How do you cover a greasy patch of protein when its rim is charged? That was the problem posed by this site on methylated-DNA--[protein]-cysteine S-methyltransferase, a DNA repair enzyme from Pseudomonadota. Small alanines and valines lay beside leucines and a phenylalanine, with acidic side chains and arginines around them.

The target sequence was MVPEDDAVAHVAAQLAAYFRRELQVFDLPLAPVGNAFLREAWSHLARVPYGTTITYGDLAQRLDKPTSARAIGRANAINPISIIVPCHRVIGADGKLTGYSGGLERKAALLRLEGVNAGWAGHEPARLL

The starting design, a 63-residue minibinder, was MSREDRLILQELYDTAAYLVRRRRRRGASRRAVRRFLRVFFRELSEFFPDRAREFRRAERRLL

Folding the sequences together gives this model.
Amino acid sequence: MVPEDDAVAHVAAQLAAYFRRELQVFDLPLAPVGNAFLREAWSHLARVPYGTTITYGDLAQRLDKPTSARAIGRANAINPISIIVPCHRVIGADGKLTGYSGGLERKAALLRLEGVNAGWAGHEPARLL
Amino acid sequence: MSREDRLILQELYDTAAYLVRRRRRRGASRRAVRRFLRVFFRELSEFFPDRAREFRRAERRLL
């Protein structure tokens, strides 16, 4: 198999394994294209561990050039690689999910897949499970 | 398949579509794209065998 074909199979297998709850850390050499601010924001975002969350404000303060919670929200909104760059793991300081380009139901579903189900306001998984 | 699983699959489809488009822009062959989609949807079909027709339609749409 050519090296490109092996890399493609590797990526596809990891996405499927994430869905099956068998993969927690992606091993992929993917860097989304963006300006320096976006690349820094997405780099820090990629290091938020599976099954955990961070607030917009806390992530904003982790950047080498600290920024605002609103700027992080905008970086998340234009994230081109959902799941692999885990913007679903960023939540509001009040515990609300706040926003997600795919909709808050998808954000909640991703977090519940990862084992995060600690009482988001208005997010009740019991009826669906 | 649960409603929650369906929501997650929609995100996975979006990510797969992006990766296909990115690889094509970088010169990936149609064969490499087809293999990516085959592996991805084969893994999903084994997990949800009652949805195999749906996955085959999605695979064709992403080619």

Every structure and outcome here was computed, with effects on binding read from scored models of the complex and never measured. The binder met the site with two helices, and a script chose each substitution and applied it to the current lead.

We begin with F47L, in the binder's second helix, where the phenylalanine rested against the target's F19 and R20. The variant was about level by the score, so the lead stayed. Leucine reached both residues, which suggests that a ring was dispensable here. A salt bridge from binder D5 to target R21 disappeared at no evident cost.

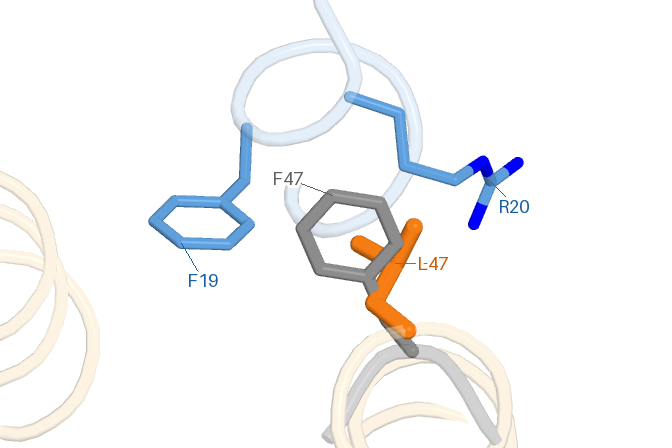
F47L beside target F19 and R20, with the old side chain in gray, the new one in orange and target residues in blue. These views use one predicted model apiece and draw its polar contacts as dashes; the text follows the consensus of the predictions, so the two can differ.

Next came F40S, in the same helix, replacing a ring that lay over the target's A12 and L15. By the score it was inferior. Serine only grazed A12, and binder L9, F36 and L44 each lost a contact too. A small polar group probably left this nonpolar surface poorly covered.

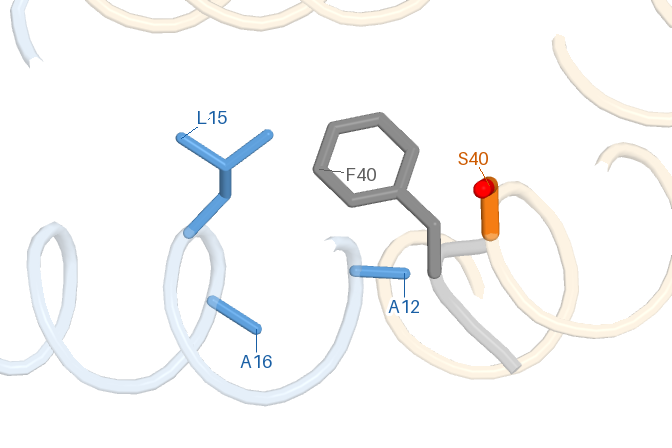
F40S with target A12, L15 and A16.

In the first helix, I8R replaced an isoleucine nestled among the target's F19, A109, L110 and L113. This step proved inferior to the lead. Arginine gave a hydrogen bond to the backbone of A109, but it lost L110 and brought its charge close to target R21. Repulsion, along with the cost of holding a charge among greasy neighbours, may have outweighed the new bond.

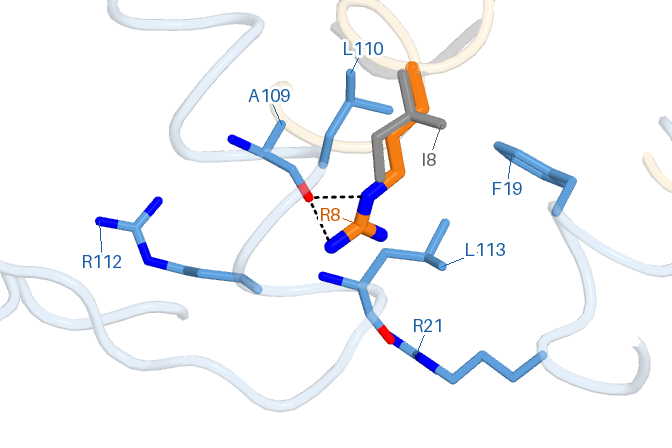
I8R with target F19, R21, A109, L110, R112 and L113.

E43T, in the second helix, removed a glutamate that touched target A16 and formed a salt bridge with R20. The result was superior by the score and became the current lead. The binder settled into a shifted position, with threonine against the target's A9, A12 and A13, while binder V39 and F40 both reached target V8. A short, uncharged side chain plausibly let the helix sit snugly on the alanines, though the whole rearrangement may have contributed.

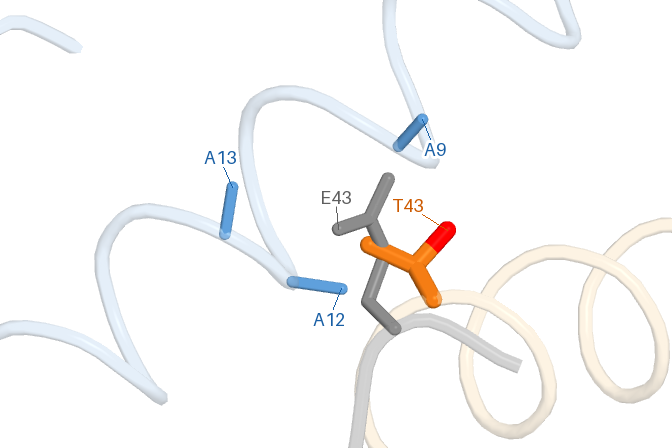
E43T with target A9, A12 and A13, the old binder overlaid on the new pose.

On that background, I8H changed the isoleucine that touched target F19, A109, L110 and L113. Histidine came out superior, and the lead now carried I8H+E43T. Of those partners it kept only F19, which binder E11 now touched as well, while several other contacts fell away. The contacts do not readily explain the gain. Being compact and mostly neutral, histidine may at least have escaped the charge problem that arginine met.

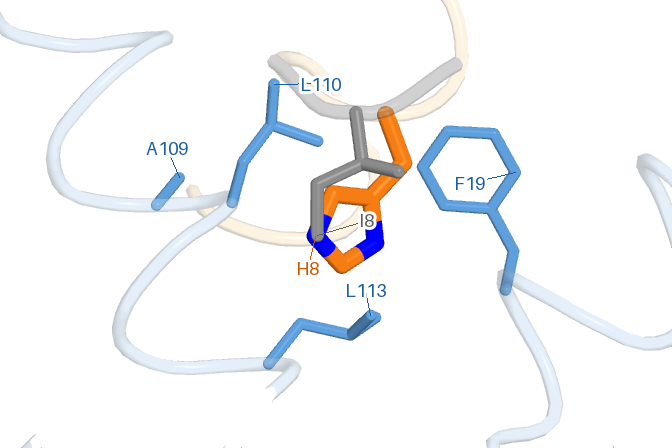
I8H with target F19, A109, L110 and L113.

Q10K altered a first-helix glutamine that leaned on the target's R106. The score put it far below the lead. Lysine still touched R106, but now two positive charges sat together, and their repulsion is the likely explanation.

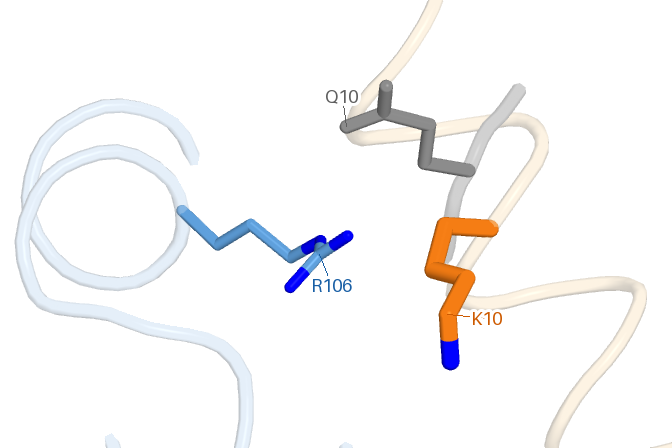
Q10K beside target R106.

A turn earlier in that helix, L7G removed a leucine lying across target E105, R106 and A109. This variant was greatly inferior. Glycine made no lasting contact, and the binder adopted a different pose. Leucine had probably served as an anchor, since even charged residues offer carbon stems to pack against, and glycine may also have loosened the helix.

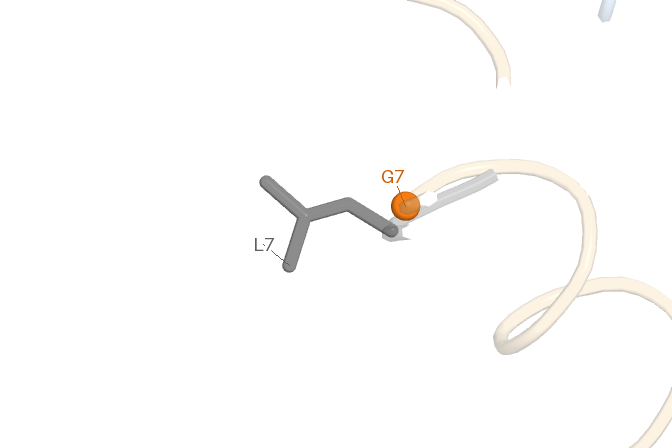
L7G, with the old binder overlaid on the new pose and no target residue near enough to be drawn.

F40Y added a hydroxyl to the binder ring that now covered target V8, A12 and L15. The score was essentially unchanged, and phenylalanine stayed. Tyrosine kept A12 and L15, though not V8. Set beside serine, it suggests that a hydroxyl was tolerable so long as a large ring came with it.

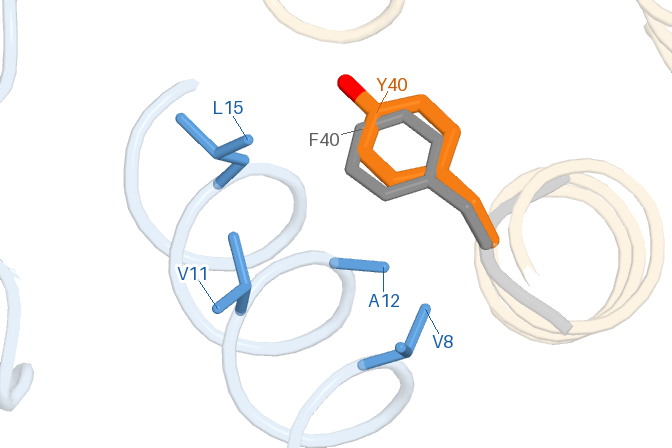
F40Y with target V8, V11, A12 and L15.

Nearby in the second helix, F36W enlarged a ring whose partner was target V8. The two designs were comparable by the score, and the lead was retained. Tryptophan touched the same valine and nothing more, so its extra surface apparently went unused.

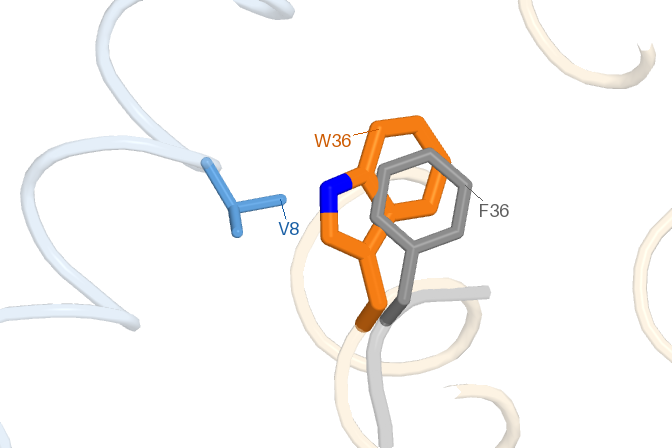
F36W beside target V8.

In the binder's opening loop, R3G took away an arginine paired with the target's E105. This made little difference to the score, and arginine was kept. Glycine had no persistent partner, which suggests that the salt bridge had been worth little, as is common where water competes for exposed charges.

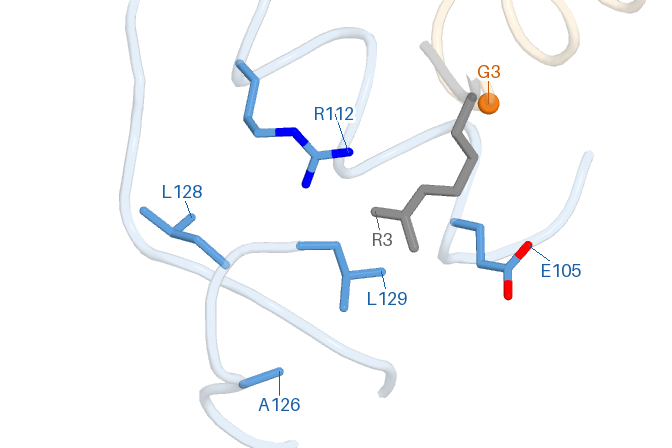
R3G with target E105, R112, A126, L128 and L129.

Its neighbour was changed by E4L, replacing the binder glutamate that formed a salt bridge with target R112. By the score this step was superior, making E4L+I8H+E43T the current lead. Leucine lay against target F19, while binder H8 gained A109 and binder L19 gained L30. The binder's R3 lost its bridge to E105, and its F47 let go of R20. Additional nonpolar cover, particularly over F19, seems to have been worth more than the ion pairs.

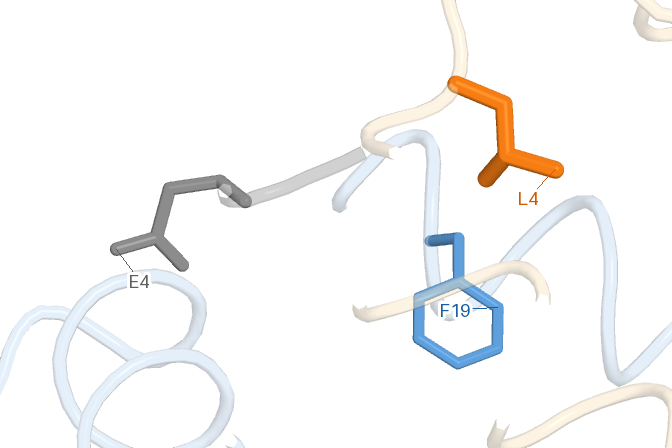
E4L beside target F19, the old binder overlaid on the new pose.

Just beyond the second helix, F48L replaced a loop phenylalanine in contact with target A16 and R20. It was inferior by a wide margin. Leucine kept both partners, so the local contacts alone do not account for that. Farther off, binder L4 exchanged F19 for A109, and L7 and H8 both lost A109, hinting that the ring had helped to seat the binder as a whole.

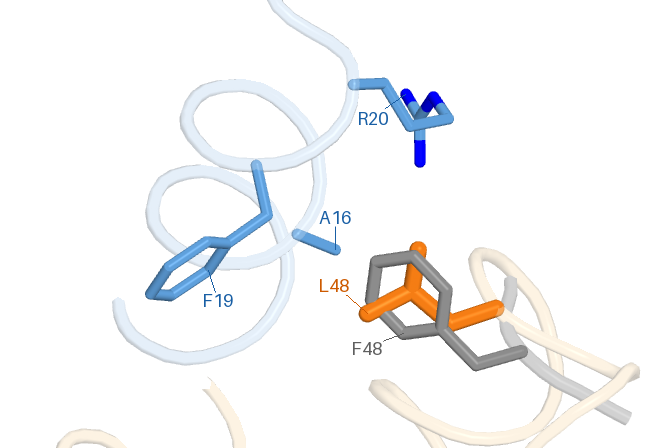
F48L with target A16, F19 and R20.

T43P changed the binder threonine sitting on target A9 and A12. The score rated it far inferior, and the modelling could not place the binder with confidence. Proline lacks the backbone hydrogen that a helix needs, so it may have distorted the second helix just where it met the target.

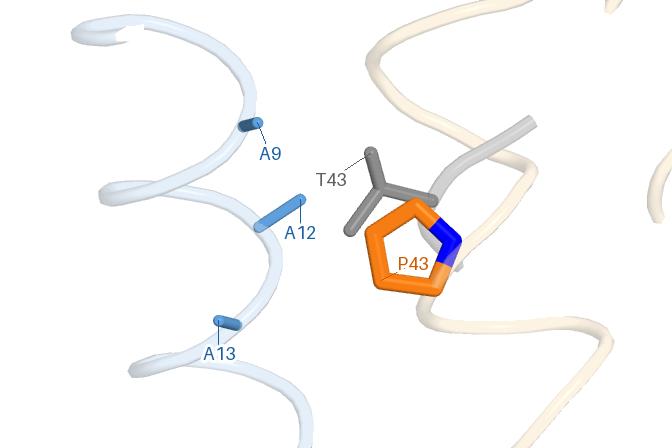
T43P with target A9, A12 and A13.

Late in the first helix, R22Y replaced an arginine that only brushed the target loop at P29, L30 and A31. The variant was inferior by the score. Tyrosine made just a glancing contact with target V33. Such faint contacts leave the cause unclear, although the ring evidently found no pocket there.

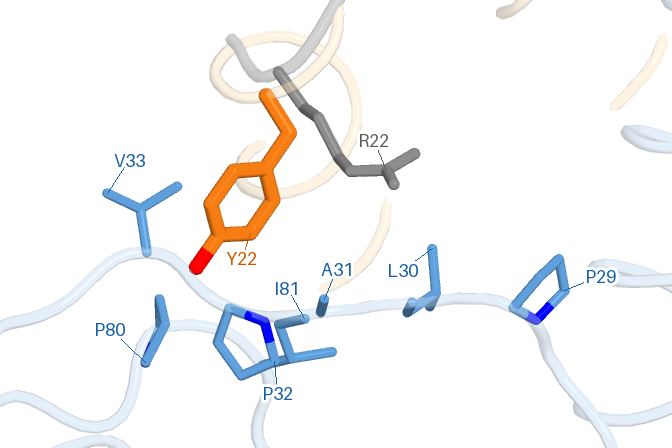
R22Y with the target stretch from P29 to V33, plus P80 and I81.

F40D put aspartate in place of the binder ring over target V8, A12 and L15. This design fell far below the lead, and no reliable binding arrangement emerged. Burying a carboxylate against hydrocarbon is costly, and doing so while giving up the ring's bulk probably undermined the interface.

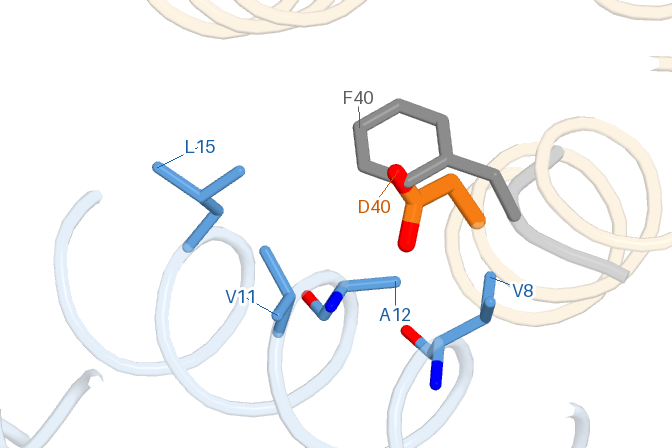
F40D with target V8, V11, A12 and L15, the variant overlaid on the earlier design's pose.

F48W returned to the binder phenylalanine beside target A16 and R20. It was on a par with the lead by the score and was not carried forward. Tryptophan held both partners and added F19. Together with the leucine result, this points to a preference for a broad aromatic face, with no clear reward for a larger one.

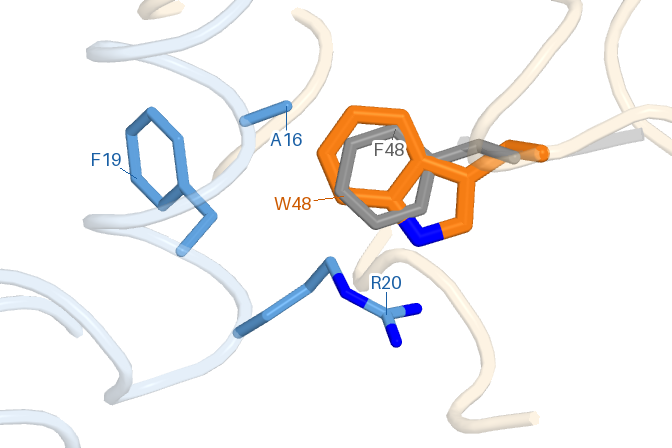
F48W with target A16, F19 and R20.

R23Y, in the first helix, replaced an arginine that formed a salt bridge with the target's own E4. The outcome was markedly inferior. Tyrosine found target A7, V8, V11 and L30, but the binder moved, its L4 and H8 both leaving F19 and its L7 leaving A109. New packing at one end seems to have been bought by disturbing the other, and the lost ion pair may have added to the cost.

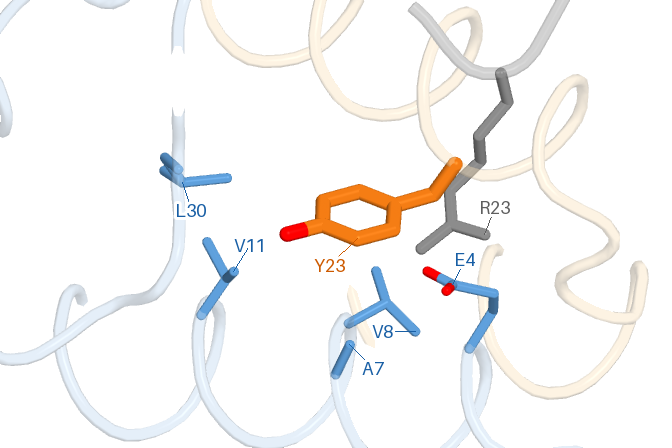
R23Y with target E4, A7, V8, V11 and L30.

F40G stripped away the binder side chain covering target V8, A12 and L15. By the score it was far inferior to the lead. Glycine scarcely reached V8, and the binder slid, with its L7 trading target E105 and A109 for F19 and L110. As with serine and aspartate, the missing ring is the likely cause, perhaps compounded by a more flexible helix.

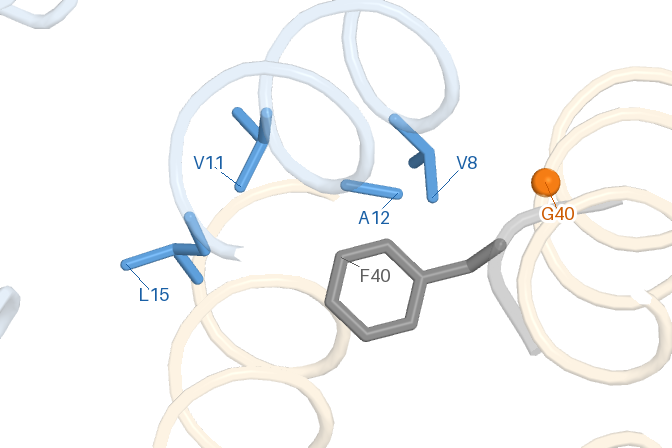
F40G with target V8, V11, A12 and L15.

L4G removed the binder's loop leucine that rested on target F19. This step was inferior, and by a large amount. Glycine held on to nothing, and binder E11 lost its contact with F19 too. That suggests leucine had earned its place through its own packing, beyond simply displacing a glutamate.

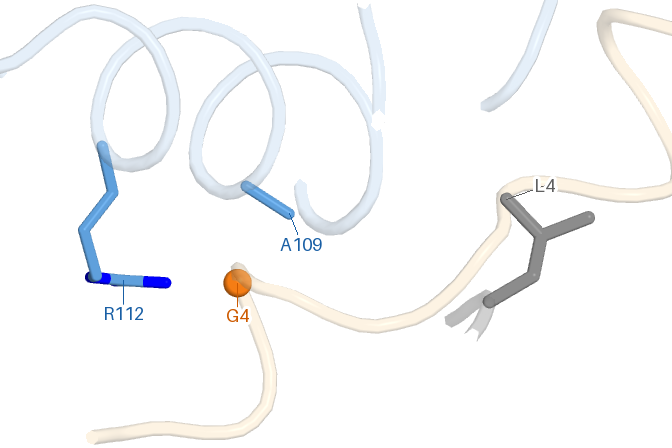
L4G with target A109 and R112, the old binder overlaid on the new pose.

The best design overall was therefore E4L+I8H+E43T. It was far superior to the start by the score, and its interface was predicted with confidence.

Its sequence was MSRLDRLHLQELYDTAAYLVRRRRRRGASRRAVRRFLRVFFRTLSEFFPDRAREFRRAERRLL

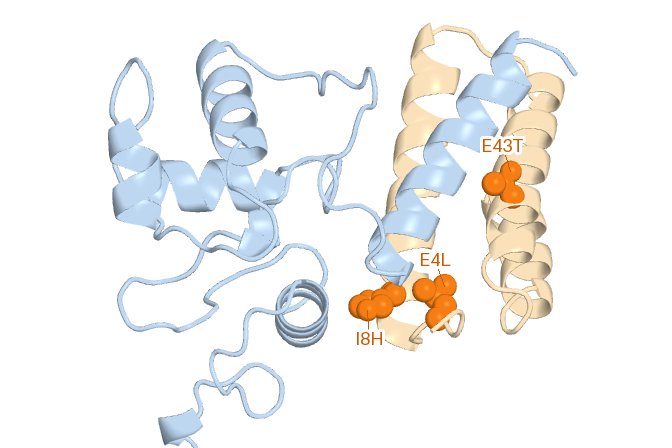
The whole final complex, with the target in pale blue, the binder in pale orange and the side chains that differ from the start as orange spheres.

So what does this target want from a binder? The predictions favor nonpolar cover along the target helix running from V8 to F19. That means an aromatic ring at binder position 40 over V8, A12 and L15, a small, uncharged threonine at 43 against the alanines, and another aromatic at 48 beside A16 and R20. From the other side, they favor leucine at 4 on target F19, leucine at 7 across E105, R106 and A109, and histidine at 8, though its advantage remains unexplained.

Around target R106, the models favor neutral glutamine over lysine at binder position 10. Binder E11 and D14 both paired with that arginine, but neither was varied, so their worth is untested. Arginine was preferred to tyrosine at 22 and 23, whereas positions 3, 36 and 47 each accepted the one change tried.

The predictions argue against positive charges near the target's arginines, small or charged residues at 40, glycine at 4 or 7, and proline within the second helix. Salt bridges at the rim could often be surrendered, and extra contacts were no guarantee of better predicted binding. What the models favor most consistently is nonpolar packing that lets both helices stay seated together.